The target is a secondary thiamine-phosphate synthase enzyme from the DPANN group.

Target sequence: MMKTIGINTTKKEEILDITPRIEEIIQESGVKEGLCSIYSKHTTASIIINENDDPCVQEDILKFFSQTVKKGVWTHDFSGRCDRDQNGNCHIKASMIGPSETVPIKDGKLLLGRWQSIFFCEFDGPRSPREIVVTILGRE

Starting nanobody (VHH), numbered sequentially like the target: EVQLVESGGGQVETGGSLRLSCQASGSTDDIRYYAWFRQRPGKEREFVATIGRSPYFPTYGSSVKGRFTISRDNAKSTVYLQMNSLKPEDTAVYYCYASGPRSSSWGQGTQVTVSS

The predicted pose of the binder on its target:
């Protein structure tokens, strides 16, 4: 089973909990045991699994990338042979995290630890739409 | 096992407000997150909002962001959806959903009707 989640992001950077939307797709699939692939179709956004309980963790993640990957200093931003979209930092941030996660399915649910959620990370918003492909593979 | 009961639905004019409640009972200590979904007439069920164990970073569906607010009261085991600036396209049955490591539950739904 393969489904696309559409998200409209509203800030330059934001981290959005997409776990409930993924679990609804798993329930629709009827798969009890298997794998769930979550894949972002965008070069300036990413998928991450991290804590949903402490707001400071999400703030620190965004702070770290902003401090480490400065805006406006990348060849993509200013070279005449490049697009000059002024988002070179956004591409680098997304590359450091990655576009996908794979999570086991057990008893019809994502096999997540108590503190884990699946997040979509926007680095170059606002964007409409952002597309996330959820693929469900059942055991034979 | 967790049981969910929604309330607070009804009719309201365009631009009005409603507050939905979702009362949870049973094994609520295991819940990882609560969410609201809705089903508009003739449409598939769609995501509205989610709130985790901590109330600090809710996530909203694009069509309701800025107008709706999800919150929770852990002492009362209750999740709320404050709906402001309501539009006719918000007319739907609203469902509460709770998920944890071992189980998940849906409420029965509450009808919201927004008239022009």
């Amino acid at each position: 089973m393969m489904k696309t989640i559409g998200i409209n992001t509203t800030k330059k950077e934001e981290i959005l909990d997409i776990t409930p939307r993924i679990e609804e797709i798993i329930q629709e699939s009827g798969v009890k045991e298997g794998l769930c692939s979550i894949y972002s179709k965008h070069t300036t956004a990413s998928i991450i699994i991290n804590e949903n309980d402490d707001p400071c963790v999400q703030e620190d993640i965004l702070k770290f990338f902003s401090q480490t990957v400065k805006k406006g200093v990348w060849t993509h931003d200013f070279s005449g042979r490049c697009d000059r979209d002024q988002n070179g930092n956004c591409h680098i941030k997304a590359s450091m995290i990655g576009p996908s996660e794979t999570v086991p399915i057990k008893d019809g649910k994502l096999l997540l630890g108590r503190w884990q959620s699946i997040f979509f990370c926007e680095f170059d918003g606002p964007r409409s739409p952002r597309e996330i492909v959820v693929t469900i593979l059942g055991r034979e | 096992e967790v049981q969910l009961v929604e309330s607070g639905g009804g009719q309201v004019e365009t631009g009005g407000s409603l507050r939905l409640s979702c009362q949870a009972s049973g094994s609520t200590d295991d819940i990882r997150y609560y969410a609201w979904f809705r089903q508009r007439p003739g449409k598939e069920r769609e995501f509205v909002a989610t709130i985790g164990r901590s109330p600090y970073f809710p996530t909203y569906g694009s069509s309701v962001k800025g107008r709706f607010t999800i919150s929770r009261d852990n002492a009362k085991s209750t999740v709320y959806l404050q709906m402001n600036s309501l539009k006719p396209e918000d007319t739907a049955v609203y469902y509460c959903y709770a998920s944890g490591p071992r189980s998940s539950s849906w409420g029965q739904g509450t009808q919201v009707t927004v008239s022009s």

All structures and binding outcomes here are computational predictions, and none has been measured.

The first mutant, P101T/S104Y, is predicted to improve binding. Both positions lie in the nanobody's CDR3, where Pro101 only grazes the target's Lys109, and Ser104 its Gln27 and Lys109. Thr101 now rests against target Arg114, while Tyr104 lies against Gln27 and Lys109. Long polar side chains offer flanks that an aromatic ring can cover, which may help, although the two mutations cannot be credited separately. This mutant becomes the template, the design on which further mutations are made.

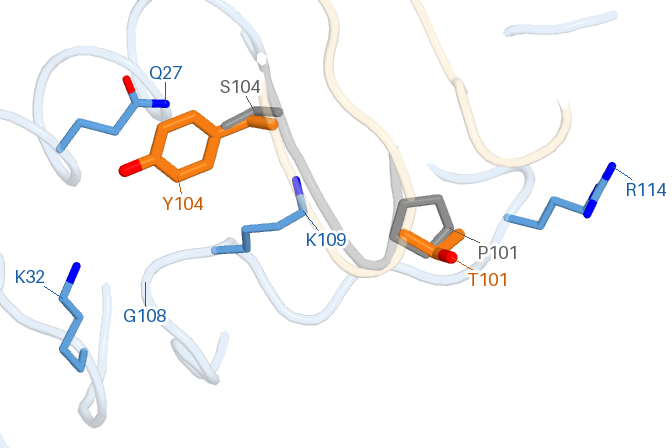
S104Y and P101T near target Gln27, Lys109 and Arg114, with old side chains gray, new ones orange and target residues blue. Each close-up shows one of several predicted models, with close polar atoms joined by dashes; only those that persist from model to model count as bonds in the text.

With R32T/T59K/S99D, computed binding goes down sharply, and the model cannot place the nanobody reliably. In the template, Arg32 of CDR1 hydrogen-bonds to the backbone of target Gln116, Thr59 of CDR2 to that of Asp17, and Ser99 of CDR3 to Glu23 and Lys109. Threonine lacks arginine's reach, lysine may crowd a snug site, and aspartate brings negative charge near Glu23. Any of these could be responsible.

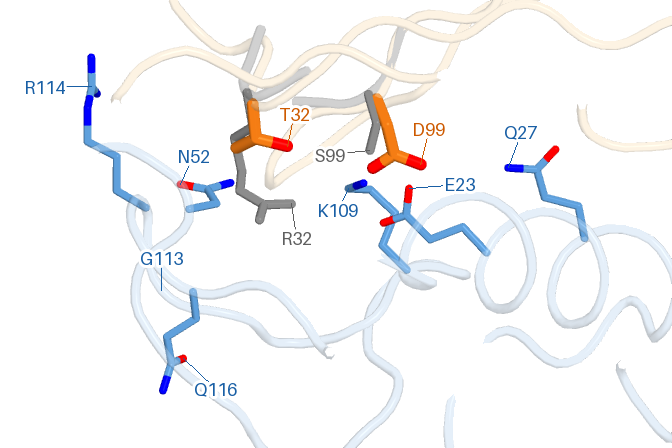
R32T and S99D laid onto the template's pose, near target Glu23, Lys109, Arg114 and Gln116.

I31V/G52N/Y56R is predicted to be neutral. Val31 in CDR1 brushes target Arg114, and in CDR2 the new Asn52 hydrogen-bonds to the backbone of the target's own Asn52, where neither original residue made steady contact. Arg56 leans on target Pro55 as tyrosine did. Meanwhile, the nanobody's Thr59 loses its bond to Asp17 and its Lys65 loses a salt bridge to Glu14, so gains and losses may cancel. The template is unchanged.

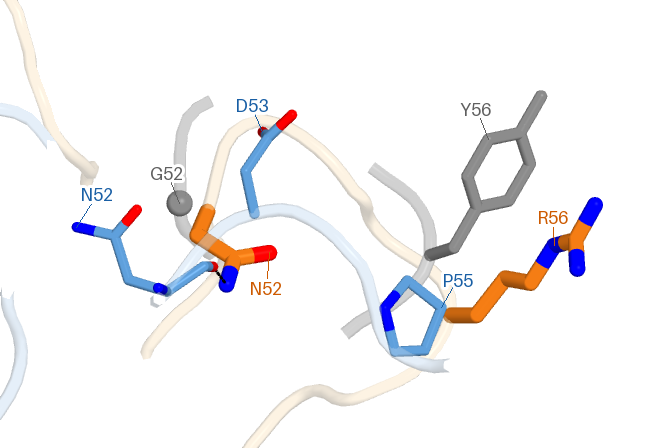
Y56R and G52N beside target Asn52, Asp53 and Pro55.

Y104L gives a poorer predicted binder. Leucine still meets target Gln27 and Lys109, but the nearby Ser99 of CDR3 loses its hydrogen bond to Lys109. As the only mutation, it shows that the model prefers tyrosine here, perhaps because a flat ring with a polar tip suits this polar surface better than a branched hydrocarbon does.

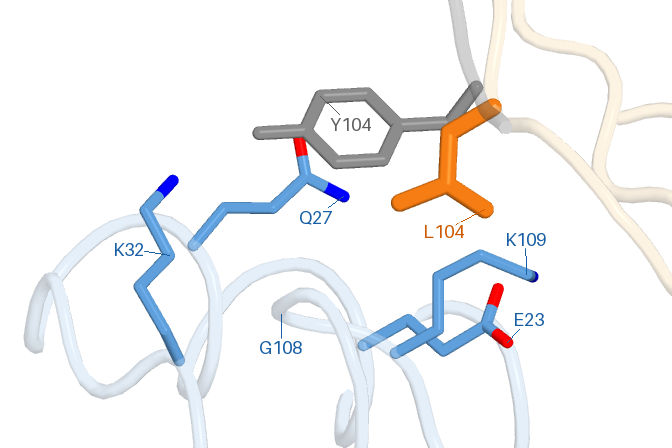
Y104L with target Glu23, Gln27 and Lys109.

F57Y/Y104T is predicted to impair binding. In CDR2, Tyr57 preserves phenylalanine's contacts with target Pro55 and Gln58 and adds a hydrogen bond to Glu59. Thr104 hydrogen-bonds to Gln27 and still touches Lys109. The extra bonds do not yield a better design. Losing the ring at 104 is a plausible cause, given the leucine result, but F57Y may contribute.

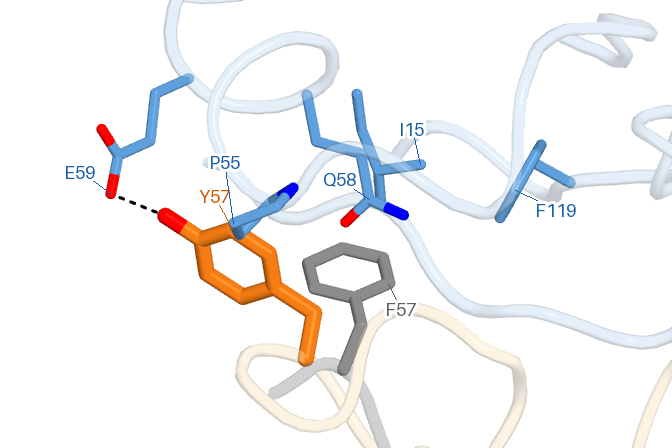
F57Y near target Pro55, Gln58 and Glu59.

D30E/R102S/S103F is predicted to be beneficial. Residue 30 in CDR1 has no steady target contact before or after, and CDR3 residues 102 and 103 still only skim target Lys109, so direct contacts do not explain the gain. Nearby, the nanobody's Tyr104 adds contact with Glu23 and a hydrogen bond to the Leu110 backbone, while Ser99 and Gly100 lose their bonds to Lys109. The loop may settle differently, or removing a positive charge near Lys109 may help. All three mutations enter the template.

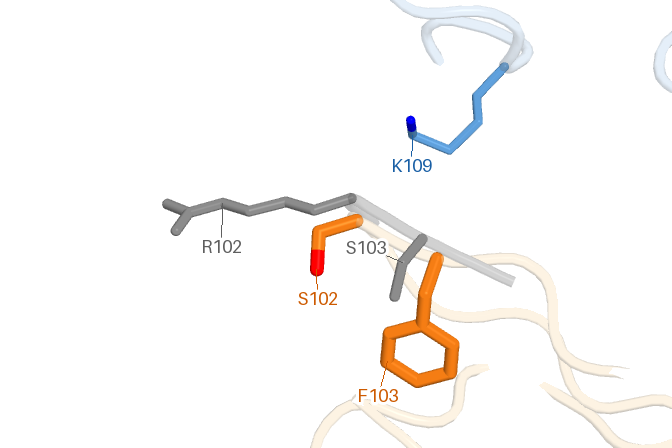
R102S and S103F beside target Lys109.

S102G/F103Y/Y104G is far less likely to bind, by the model. Positions 102 and 103 remain marginal to the interface, but Gly104 gives up tyrosine's contacts with target Glu23, Gln27 and Leu110, retaining just a faint touch on Lys109. The nanobody's Thr101 also leaves Arg114. The missing ring is a likely cause, and the added glycines may make CDR3 more costly to hold in a binding shape.

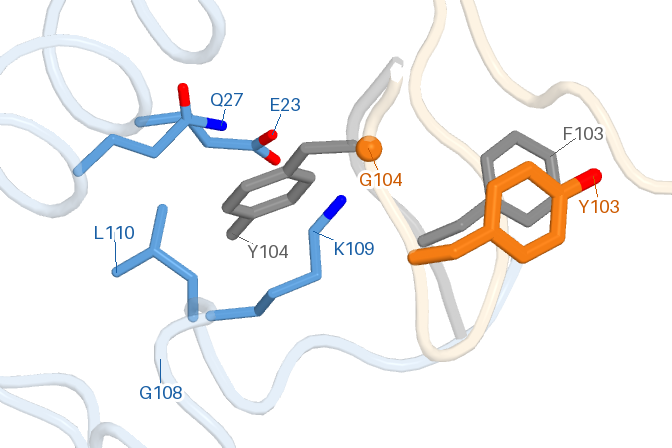
Y104G and F103Y near target Glu23, Gln27, Lys109 and Leu110.

R32G/T50D/T59S is predicted to be strongly deleterious, and no dependable binding arrangement emerges. Glycine removes the side chain with which the template's Arg32 reaches target Glu23 and Arg114. In CDR2, Asp50 puts a charge where threonine sat against the nonpolar Pro20, close to the acidic Asp17, and Ser59 lacks a methyl group that may help threonine fit against Leu16. Their separate effects are unknown.

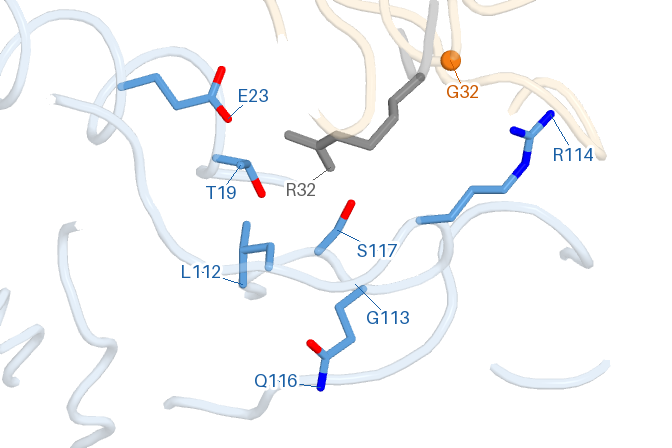
R32G laid onto the template's pose, near target Glu23, Arg114 and Gln116.

R53Y/S102D leaves computed binding about the same. The template's Arg53, in CDR2, forms a salt bridge with target Asp53 but also sits near the positive Arg114. Tyrosine stays against Asp53 and removes both the attraction and the repulsion, which may offset each other. Asp102 remains on the fringe of Lys109, forming no salt bridge. Neither mutation is kept.

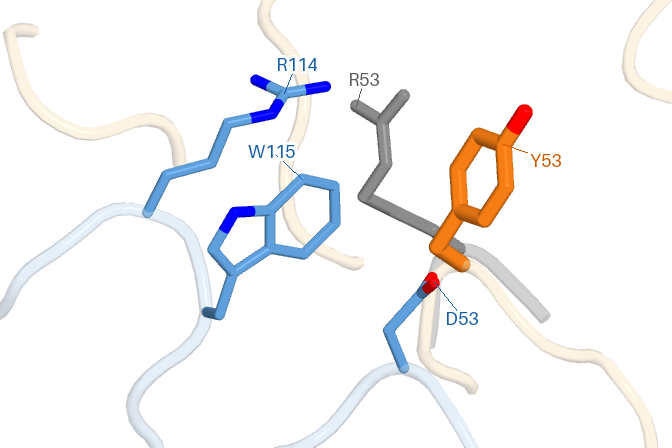
R53Y among target Asp53, Arg114 and Trp115.

For G52N/T101I/F103S, computed binding goes down. The nanobody's Asn52 again bonds to the backbone of target Asn52, Ile101 meets Arg114 as threonine did, and Ser103 is as peripheral as phenylalanine was. The losses appear elsewhere: in CDR1, Tyr33 parts from target Thr19, Ala35 from Pro20 and Arg32 from Glu23. This suggests a shift in how the nanobody sits, with no single mutation clearly to blame.

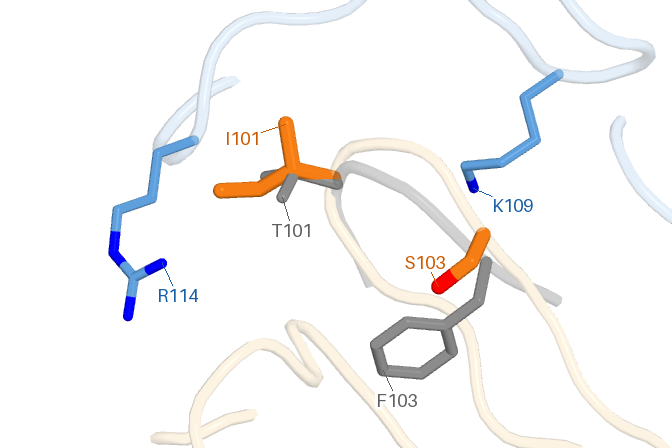
T101I and F103S near target Lys109 and Arg114.

R53L alone is predicted to be neutral. Leucine gives up the salt bridge to target Asp53 but stays in contact with that residue, escapes the repulsion from Arg114 and reaches the hydrophobic Trp115. Position 53 thus seems not to need a charge. With no gain, the template retains arginine.

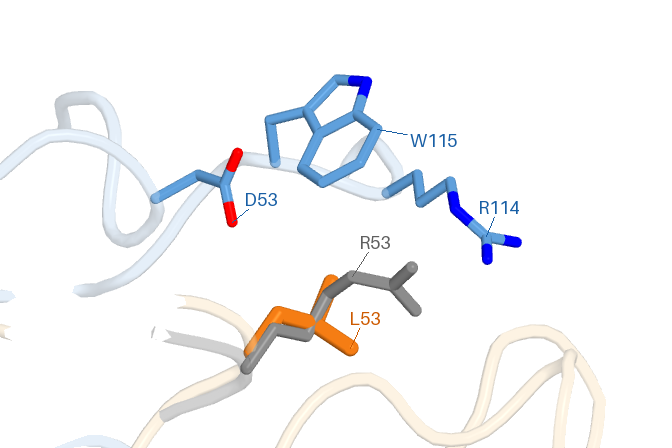
R53L among target Asp53, Arg114 and Trp115.

S54T/F103Y/Y104E is a much poorer predicted binder, for which the model finds no convincing placement. The template's Ser54, in CDR2, sits against target Asp53, where an added methyl group might crowd it, while Phe103 hardly reaches the target. Glu104 replaces the ring with a negative charge near target Glu23. That fits the other losses at 104, though the accompanying mutations may share the blame.

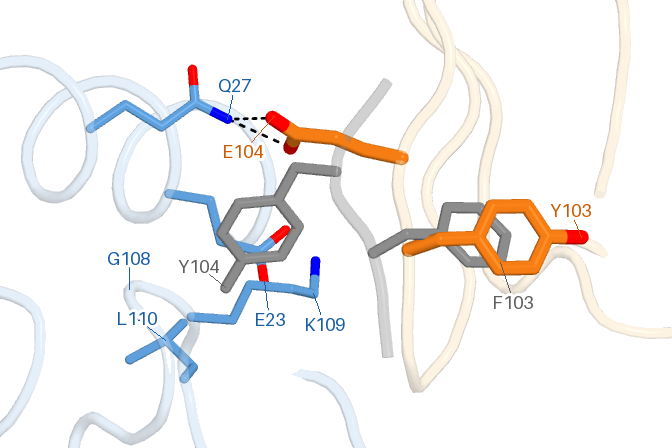
Y104E and F103Y with target Glu23, Gln27, Lys109 and Leu110.

R32H/R53L is predicted to be deleterious. Leu53 makes the same contacts as it did alone, when it was neutral, so the loss points to R32H. Histidine still lies against target Arg114 but lacks the salt bridge to Glu23 and the hydrogen bond to the Gln116 backbone. Shorter and mostly uncharged, it probably cannot span this site as arginine does.

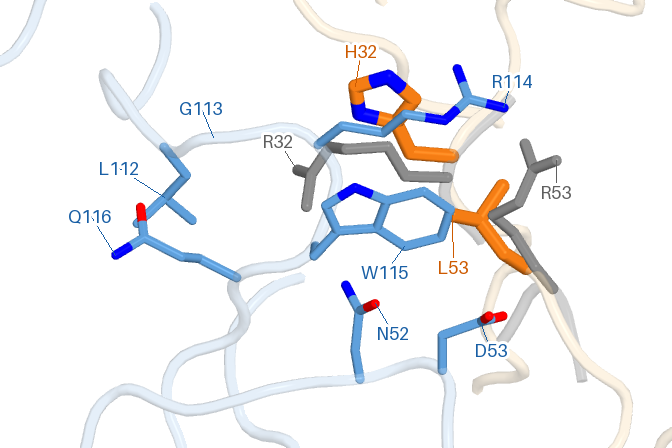
R32H and R53L near target Asp53, Arg114, Trp115 and Gln116.

Y97N is predicted to improve binding. Tyr97, at the base of CDR3, hydrogen-bonds to target Glu23 and Gln27, whereas asparagine makes no steady contact. The benefit therefore seems indirect, with the smaller side chain perhaps letting the loops reseat. The nanobody's Glu30 gains a salt bridge to target Arg114, and its Arg32 gains a backbone hydrogen bond to target Asn52. These come despite the loss of salt bridges from nanobody Arg32 to Glu23 and from Arg53 to Asp53. Y97N joins the template.

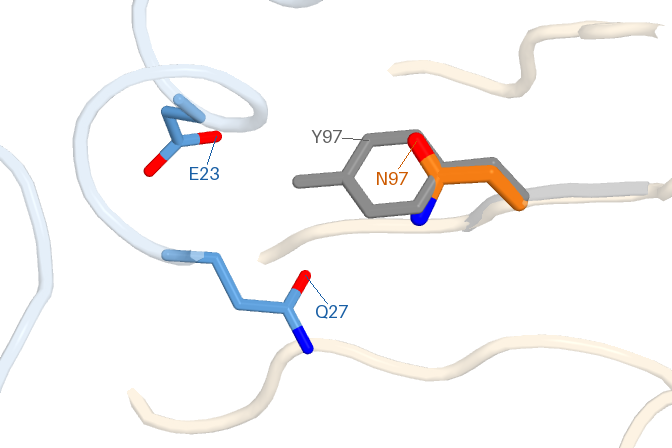
Y97N beside target Glu23 and Gln27.

T50S/F57Y/G100S is less likely to bind, by the model. Ser50 retains contact with target Pro20 but loses Asp17, Tyr57 again bonds to Glu59, and Ser100 keeps glycine's backbone bond to Lys109. In CDR1, Asp29 and Glu30 lose their hold on target Arg114, and Arg32 its bond to Asn52. Undoing these links may explain the decline, but it cannot be traced to one mutation.

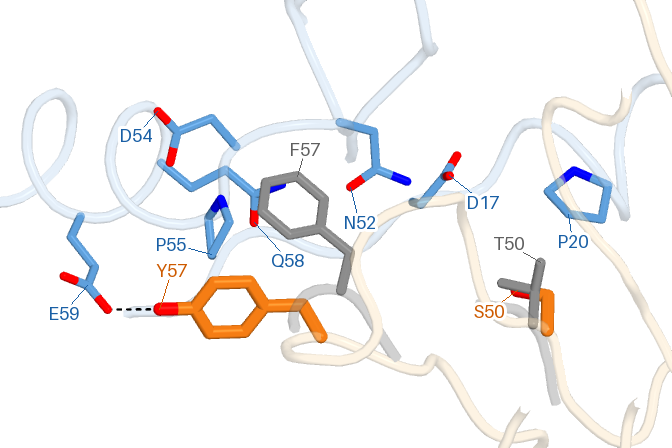
F57Y and T50S near target Asp17, Pro20, Pro55 and Glu59.

Y33E is predicted to impair binding severely, leaving the model unsure where the nanobody sits. The template's Tyr33, in CDR1, covers Thr19, Pro20 and Glu23 on a target helix and hydrogen-bonds to Glu23. Glutamate removes the ring and would set one carboxylate beside another. This mutation alone causes the loss, probably through both poorer packing and repulsion.

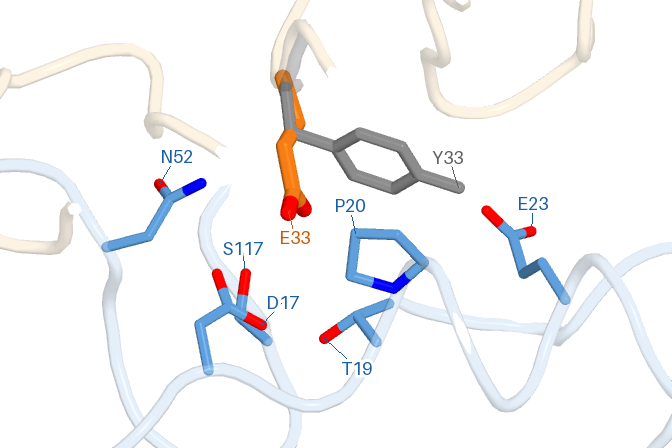
Y33E laid onto the template's pose, near target Thr19, Pro20 and Glu23.

The best design carries D30E/Y97N/P101T/R102S/S103F/S104Y. It is a far better predicted binder than the starting nanobody, and its interface is modelled with confidence.

Final sequence: EVQLVESGGGQVETGGSLRLSCQASGSTDEIRYYAWFRQRPGKEREFVATIGRSPYFPTYGSSVKGRFTISRDNAKSTVYLQMNSLKPEDTAVYYCNASGTSFYSWGQGTQVTVSS

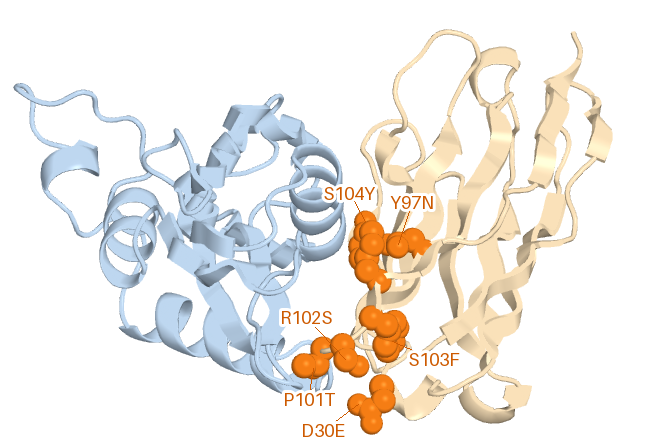
The final complex, with the target pale blue, the nanobody pale orange and the side chains that differ from the start as orange spheres.

Against this target, the predictions favor a binder that covers the helical surface from Thr19 to Gln27 and engages the loop from Lys109 to Trp115. The best-supported nanobody choices are tyrosine at 33, over target Pro20 and Glu23, and tyrosine at 104, against Glu23 and Gln27. Position 32 favors arginine, whose length appears to help it bond to the target backbone around Gln116. At 97, the smaller asparagine is preferred to tyrosine, and an acidic residue at 30 can then pair with target Arg114.

The nanobody's Ala35, Phe37 and Phe47 also surround target Pro20, Thr50 and Thr59 sit by Asp17, Phe57 meets Pro55, and Ser99 bonds to Glu23 and Lys109. These are reasonable to preserve, although none was tested alone. Position 53 is more tolerant, accepting arginine, leucine or tyrosine.

The predictions argue against removing the ring at 33 or 104, shortening Arg32, or, more tentatively, placing acidic side chains next to target Glu23 and Asp17. An extra hydrogen bond is not enough reason to keep a mutation, since the favored designs seem to depend on how the loops fit the target together.